Designing a nanobody against dephospho-CoA kinase

A helical leucine, set among aspartates and arginines, stands out as a hydrophobic spot in this highly charged site on dephospho-CoA kinase from Pseudomonadota. The binder is a nanobody, and its structures and outcomes here are all predictions, with no affinity measurements behind them.

Target sequence: MLRIGLTGGIGSGKSLVCDLFAAHGVPVIDSDAIAREIVAPGSELAEAVIREFGESFRDVTTGGLDRKGLRRLVFANSQARHRLEAMLHPKIVHELSRRQTGVGAPYCILSIPLLVESGLQDQVDRILVIDCPEASQVERVMHRDGVSRQETQAILASQASRDERLAHADDVIDNSGPPGDLDDQVAELHRKYLELAADGKR

Starting nanobody: QVQLQESGGGLVQAGGSLRLSCKASGITSTFPKMTWYRQAPGKERELVALIFLNGFTYTVDSVKGRFTISRDNVQNTVYLEMNNLKPEDTAVYYCNARHQSRGRNYWGQGTQVTVSS

A model of the two together, with the target as the first chain:
Amino acid sequence: MLRIGLTGGIGSGKSLVCDLFAAHGVPVIDSDAIAREIVAPGSELAEAVIREFGESFRDVTTGGLDRKGLRRLVFANSQARHRLEAMLHPKIVHELSRRQTGVGAPYCILSIPLLVESGLQDQVDRILVIDCPEASQVERVMHRDGVSRQETQAILASQASRDERLAHADDVIDNSGPPGDLDDQVAELHRKYLELAADGKR
Amino acid sequence: QVQLQESGGGLVQAGGSLRLSCKASGITSTFPKMTWYRQAPGKERELVALIFLNGFTYTVDSVKGRFTISRDNVQNTVYLEMNNLKPEDTAVYYCNARHQSRGRNYWGQGTQVTVSS
């Protein structure tokens, strides 16, 4: 099975593109969904994270991990980010591999927002980058999340640059235009990936 | 054997123009992306421009509007049109390609561009 690693910066439109591939019947394995599931309330890993970072990261409404609070901490503190990644990364990689087993499709999408930053390039056969100008990323995130421009720019600065992402890419979807332009690009890549999967693993 | 060969470098006055070429030989299929990098003395190699099979191009901000990348898929050649050259563009320019994320990266030997003031 051909493995397509899908990535892009915050506000680039990764989830929309994943939905379009899913509409073509393509399996999508979402690493953010996996991360949420392995730290679900009551899970052994969620309790381990709370022990490591403190009870202040316990969500009083669910009893589980305060993911928003922890996300803010790790964006501001690289040492905290490294500690959390060391706890989660092995489980996410294992689960990504496990969910590929028994999938009877020619290819799949592995949605990995931090693919470049986490060094997961070896987990995929091709890297697909969802790209748009940084100004568009800023506008979309500010509108979607209700955060300031300064907060949004800080998040962008913590991620791989557009240069770095495109340098790692084997394929690109251009999301600089209207959303309707994505349908044709996804359809073209879908045909390409079916052909590559049929030609074998070369 | 896959080889990338750069050409078109040289000495040029500031404000001048050059066209670099990179021909891929020994390939069985067209590269999905071809990339130009440059390296000035004592600096790390940096991205300049890249082009995908679908025609999508990207140039870094420092050369945006001055450099244009294009490709000829029949001849397996990528070009870099460099206009309004500046002394800070002086570097060895390298062509890079690969077939997939886990595949071998192929590099050319580089071509020197020198821009005098």
């Amino acid at each position: 099975m051909l493995r397509i690693g899908l990535t892009g910066g915050i506000g680039s439109g990764k989830s929309l593109v994943c939905d379009l591939f899913a509409a073509h019947g393509v399996p999508v394995i979402d690493s953010d969904a996996i991360a949420r599931e392995i730290v679900a309330p009551g899970s052994e890993l969620a309790e381990a994270v709370i022990r490591e970072f403190g009870e202040s990261f316990r969500d009083v409404t669910t009893g589980g991990l305060d993911r928003k609070g922890l996300r803010r901490l790790v964006f501001a503190n690289s040492q905290a980010r490294h500690r959390l990644e060391a706890m989660l990364h092995p489980k996410i990689v294992h689960e990504l591999s496990r969910r590929q087993t028994g999938v009877g499709a020619p290819y799949c999408i592995l949605s990995i927002p931090l693919l470049v930053e986490s060094g997961l390039q070896d987990q995929v056969d091709r890297i697909l980058v969802i790209d748009c100008p940084e100004a568009s990323q800023v506008e979309r995130v500010m509108h979607r999340d209700g955060v300031s421009r300064q907060e949004t720019q800080a998040i962008l600065a913590s991620q791989a640059s557009r240069d770095e992402r495109l340098a790692h890419a084997d394929d690109v979807i251009d999301n600089s235009g209207p959303p309707g332009d994505l349908d044709d690009q996804v359809a073209e890549l879908h045909r390409k990936y079916l052909e590559l999967a049929a030609d074998g693993k070369r | 054997q896959v080889q990338l060969q750069e050409s078109g470098g040289g000495l040029v006055q500031a404000g001048g123009s050059l066209r670099l070429s990179c021909k891929a030989s020994g390939i069985t299929s067209t590269f999905p992306k071809m990339t130009w990098y440059r390296q000035a003395p004592g600096k790390e190699r940096e991205l300049v421009a890249l082009i995908f099979l679908n025609g999508f191009t990207y140039t870094v901000d420092s050369v945006k509007g001055r450099f244009t990348i294009s490709r000829d898929n029949v001849q397996n050649t990528v070009y870099l049109e460099m206009n309004n050259l500046k002394p800070e563009d002086t570097a060895v320019y390298y062509c890079n390609a690969r077939h997939q994320s886990r595949g071998r990266n192929y590099w050319g030997q580089g071509t020197q561009v020198t821009v005098s003031s």

Numbering is sequential along each chain and follows no antibody scheme. The leucine is target L166, and the nanobody initially covers it with L50, F56 and Y58 of CDR2, while its F52 lies along target residues A169 to V172. K33 of CDR1 hydrogen-bonds to the target backbone, and CDR3 reaches target D125, R126 and D170. Each variant is built on the current lead, at first this starting design, and compared with it.

F52W+S101G+R102T is strongly disfavored by the calculation. The old phenylalanine rests on target A169 to V172, the serine hydrogen-bonds to the backbone of target V124 and D125, and the arginine leans on target D122 and V124. The variant cannot be placed reliably, so no single change can be blamed.

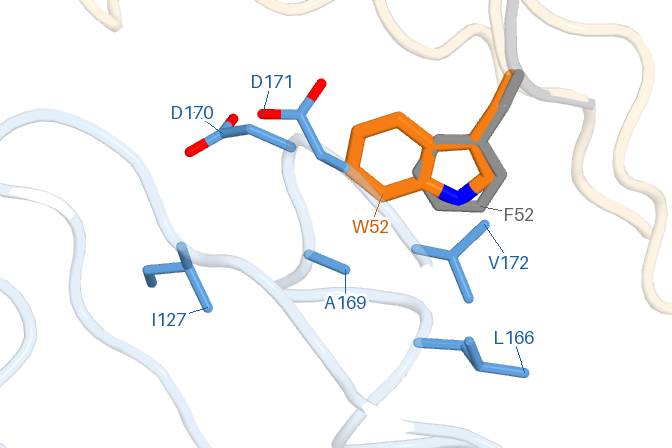
F52W overlaid on the earlier pose, with the old side chain gray, the new one orange, and target I127, L166 and A169 to V172 blue. Each close-up shows one of several predicted models, with close polar atoms joined by dashes; only those that persist from model to model count as bonds in the text.

P32V leaves the modelled interface about level and is not kept. The CDR1 proline rests against target R126, whereas valine only grazes R126, D170 and K192. CDR3 gives up some backbone hydrogen bonds, and its bond to target R126 passes from H99 to Q100.

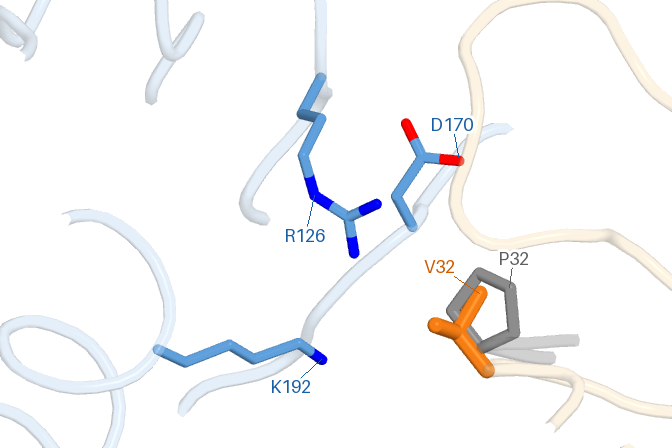
P32V beside target R126, D170 and K192.

With Y58E, the modelled interface deteriorates sharply. The tyrosine covers target R162, D163 and L166 and hydrogen-bonds to D163, while the glutamate variant finds no dependable pose. Removing the ring and bringing a negative charge toward an aspartate probably both cost something.

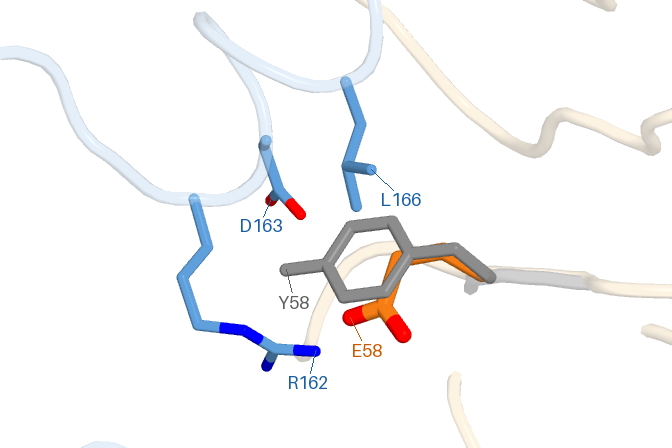
Y58E with target R162, D163 and L166.

P32H+N54D+Y58L is heavily disfavored, again without a trustworthy pose. N54 in CDR2 only brushes target V172 to begin with. Leucine cannot reproduce the tyrosine's hydrogen bond to target D163, which may contribute, but the changes are not separated.

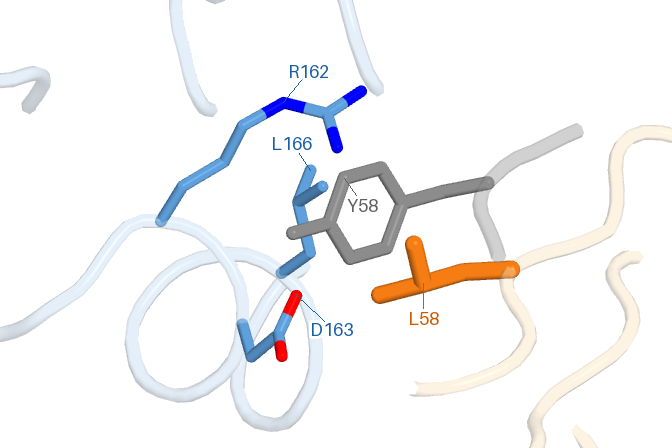
Y58L with target R162, D163 and L166.

R102V makes the modelled interface deteriorate. This CDR3 arginine sits near the like charge of target R3, but it also lies against target D122 and V124. Valine holds no lasting contact, and the nanobody's R98, H99 and S101 lose hydrogen bonds as well. Those losses apparently outweigh any relief of repulsion.

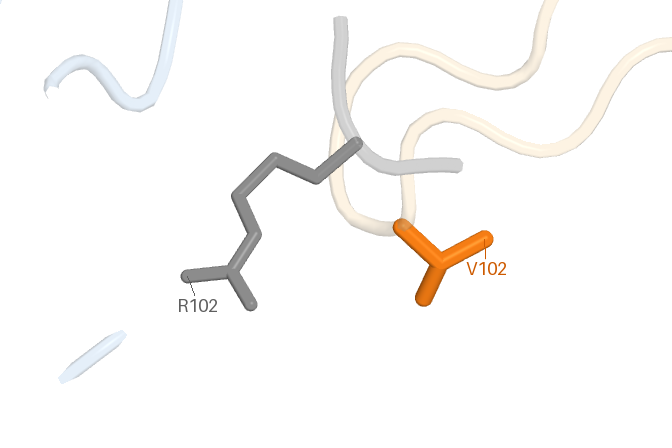
R102V, with the old binder overlaid on the new pose and no target residue near enough to draw.

The calculation strongly disfavors F52H. The phenylalanine's seat on target A169 to V172 gives way to an uncertain pose. Since this change comes alone, it suggests that a smaller, more polar ring is a poor substitute here.

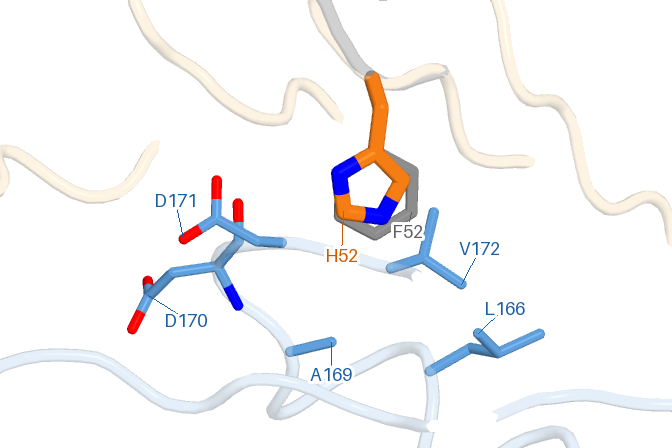
F52H overlaid on the earlier pose, with target L166 and A169 to V172.

With Q100D+G103R, the modelled interface improves, and this variant becomes the current lead. The glutamine in CDR3 hardly meets the target, whereas aspartate forms a salt bridge and a backbone hydrogen bond with target R126. R103 has no steady partner. Nearby, the nanobody's R102 gains a bond to the backbone of target Q121, while H99 and S101 lose bonds. The new charge pair is the likeliest benefit, though it is not tested alone.

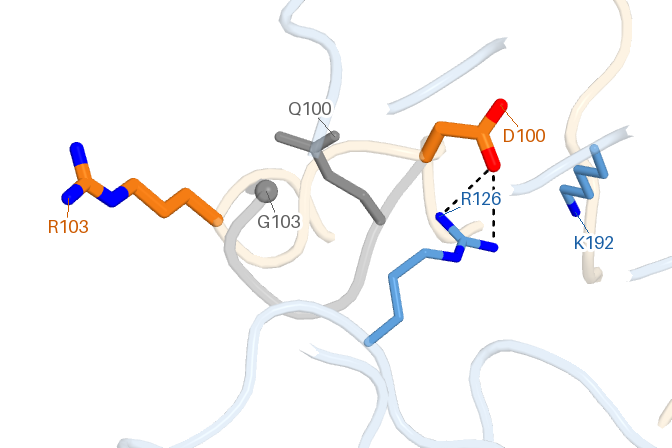
Q100D+G103R with target R126 and K192, the old binder overlaid on the new pose.

Y58H+S101R+R102T is favored by the calculation and takes over as the current lead. Histidine preserves the hydrogen bond to target D163 and the contact with R162 and L166. Position 101, by now almost detached, gains a salt bridge to target D199. Threonine gives up the old arginine's contacts with target Q121, D125 and I127, but the nanobody's R103 now engages D125, and its F56 reaches target D131. The loop's positive charges seem better placed against the acidic surface, although the credit belongs to the set.

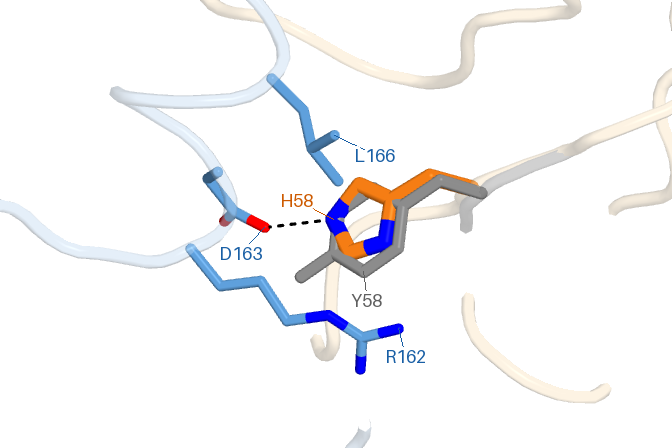
Y58H with target R162, D163 and L166.

Under K33R+F52I, the modelled interface deteriorates badly. Lysine hydrogen-bonds to the backbone of target L166, A167 and A169, where a helix ends and free carbonyls would welcome an ammonium group. Arginine misses L166. Isoleucine still touches target D171 and V172, while the nanobody's F56 leaves target D131. These modest shifts do not fully explain so large a drop.

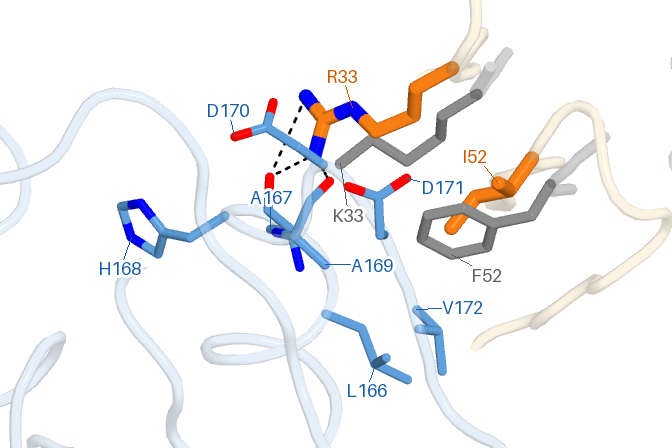
K33R+F52I along target L166 to V172.

F56Y makes little difference to the calculation, and the lead stands. Tyrosine adds a hydrogen bond to target D131 and stays on V172 and D174, but lets go of L166, which the nanobody's F52 picks up. It looks like an even trade.

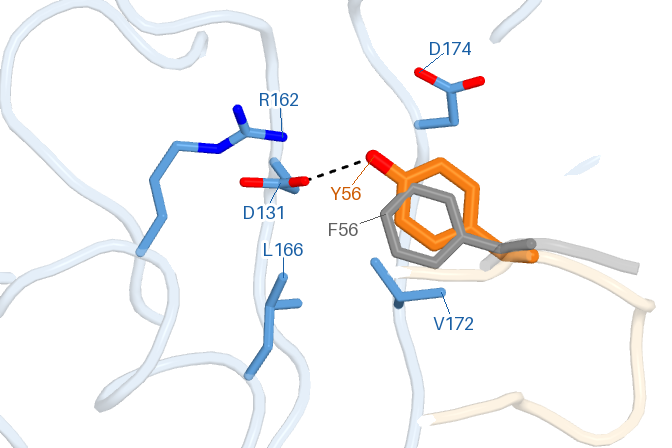
F56Y among target D131, R162, L166, V172 and D174.

K33R+D100N is disfavored. This time arginine retains the lysine's backbone partners. Asparagine keeps the backbone hydrogen bond to target R126 but, being neutral, loses the salt bridges that the lead's aspartate makes with target R126 and K192. The missing charge is the more obvious suspect, without clearing K33R.

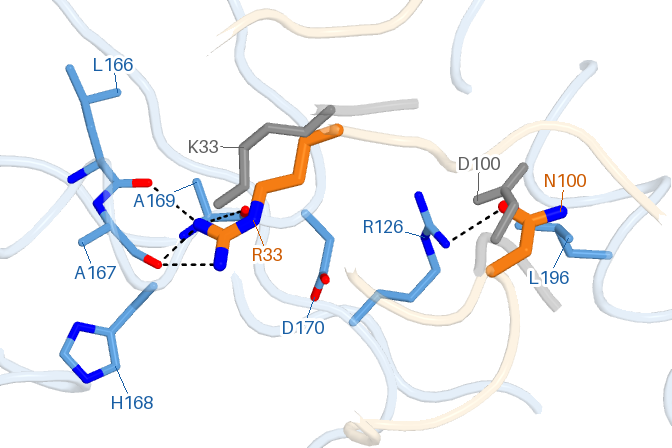
K33R+D100N with target R126, L166 to D170 and L196.

H58W causes a large deterioration of the modelled interface. Tryptophan touches target D163 and L166 but lacks histidine's hydrogen bond to D163 and its contact with R162. Farther off, the CDR3 salt bridges to target K192 and D199 disappear, as though the bulkier ring shifts how the nanobody sits.

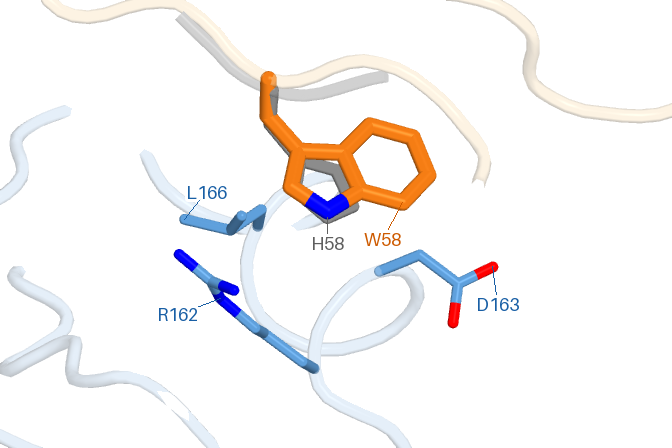
H58W with target R162, D163 and L166.

F52Y+F56R is strongly disfavored. Tyrosine gains a hydrogen bond to the backbone of target L166, and arginine forms salt bridges with target D131 and D174. However, the arginine also abandons L166 and approaches the positive target R162, from which the nanobody's H58 withdraws, and D100 loses its bridge to target K192. The new polar contacts seem not to repay the disturbance, whichever change causes it.

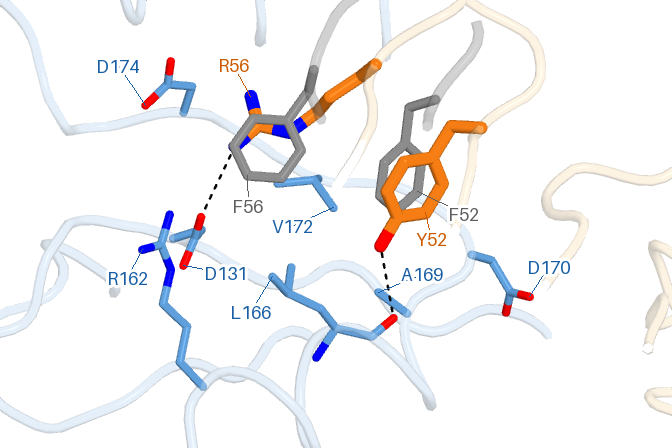
F52Y+F56R with target D131, R162, L166, V172 and D174.

With R98F+D100E, the modelled interface deteriorates severely. R98 in CDR3 forms a salt bridge with target D170, which phenylalanine merely skims. Glutamate retains the bridges to target R126 and K192 but loses the backbone hydrogen bond to R126. Either the lost charge pair or the longer acidic side chain could be responsible.

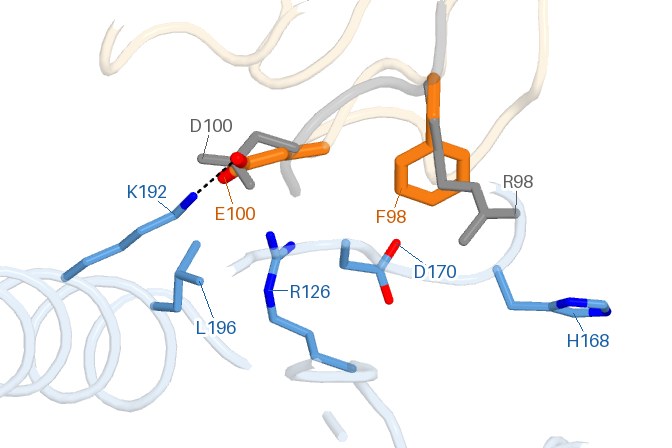
R98F+D100E with target R126, H168, D170, K192 and L196.

P32A improves the modelled interface and is carried forward as the current lead. Proline only grazes target D170 and K192, and alanine is just as marginal against R126 and D170. The nanobody's F52 spreads onto target L166, A169 and D170, but it does so with F56Y too, to no benefit. The contacts therefore leave the gain unexplained; a small residue without proline's ring may let CDR1 settle better.

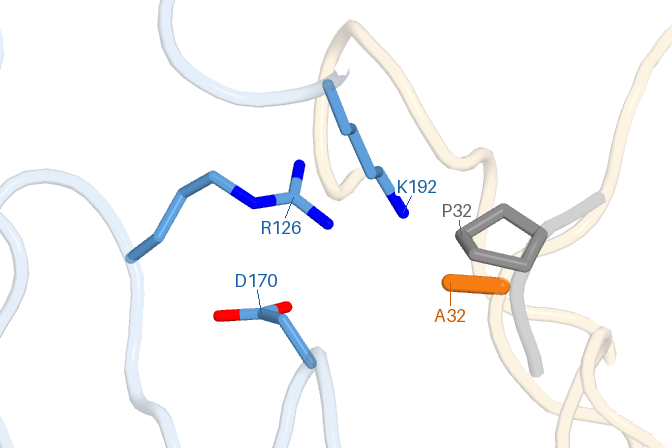
P32A beside target R126, D170 and K192.

F56Y, made on this new lead, leaves the modelled interface essentially unchanged and is not retained. Once more it exchanges contact with target L166 for a hydrogen bond to D131.

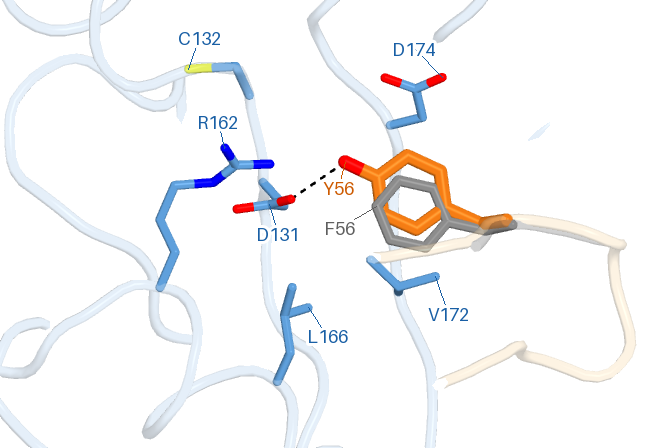
F56Y among target D131, C132, R162, L166, V172 and D174.

F56N is neither favored nor disfavored to any clear degree, so phenylalanine stays. Asparagine keeps only target V172, giving up D131, L166 and D174, and the nanobody's R101 slips off target L196. The ring apparently contributes less than its broad contact suggests.

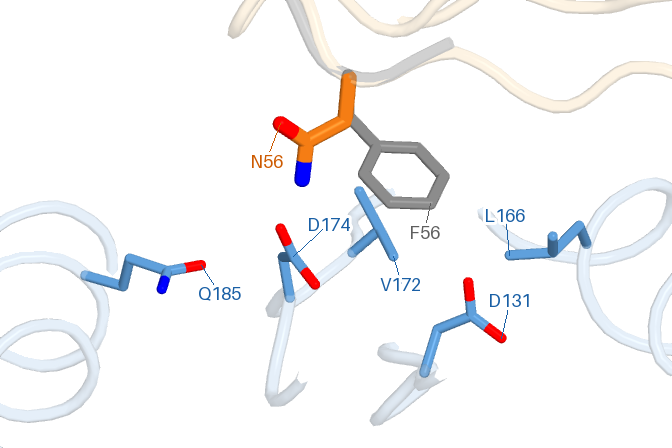
F56N among target D131, L166, V172, D174 and Q185.

The best design overall carries P32A+Y58H+Q100D+S101R+R102T+G103R. The calculation favors it greatly over the start and models its interface with confidence.

Final nanobody: QVQLQESGGGLVQAGGSLRLSCKASGITSTFAKMTWYRQAPGKERELVALIFLNGFTHTVDSVKGRFTISRDNVQNTVYLEMNNLKPEDTAVYYCNARHDRTRRNYWGQGTQVTVSS

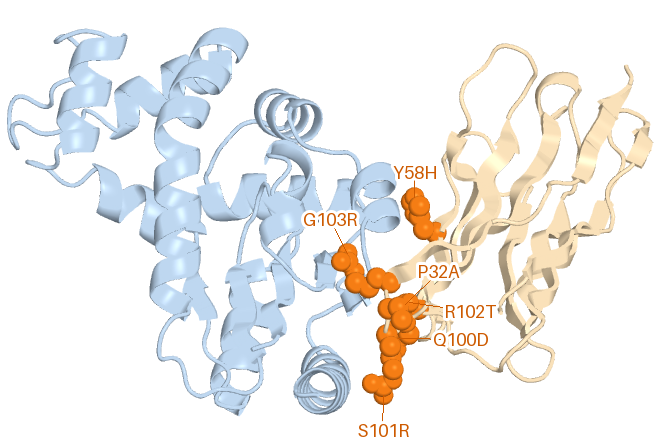
The final complex, with the target pale blue, the binder pale orange and the side chains that differ from the start as orange spheres.

For this target, the predictions favor a compact hydrophobic center bordered by matched charges. The center wants phenylalanine at binder position 52, lying across target L166 and A169 to V172, and at 58 a moderately sized ring, histidine or tyrosine, that can hydrogen-bond to target D163. Lysine at 33 suits the backbone at the end of the target helix, with alanine preferred beside it at 32. In CDR3, the favored arrangement pairs the binder's D100 with target R126 and K192, its R98 and R103 with target D170, and its R101 with target D199. Binder position 56 is more forgiving, accepting phenylalanine, tyrosine or asparagine.

The predictions argue against histidine at 52, against glutamate or tryptophan at 58, and against valine at 102 in the starting loop. Other replacements at 52, arginine at 33 or 56, and departures from R98 or D100 also look unpromising, though that evidence comes only from combined changes.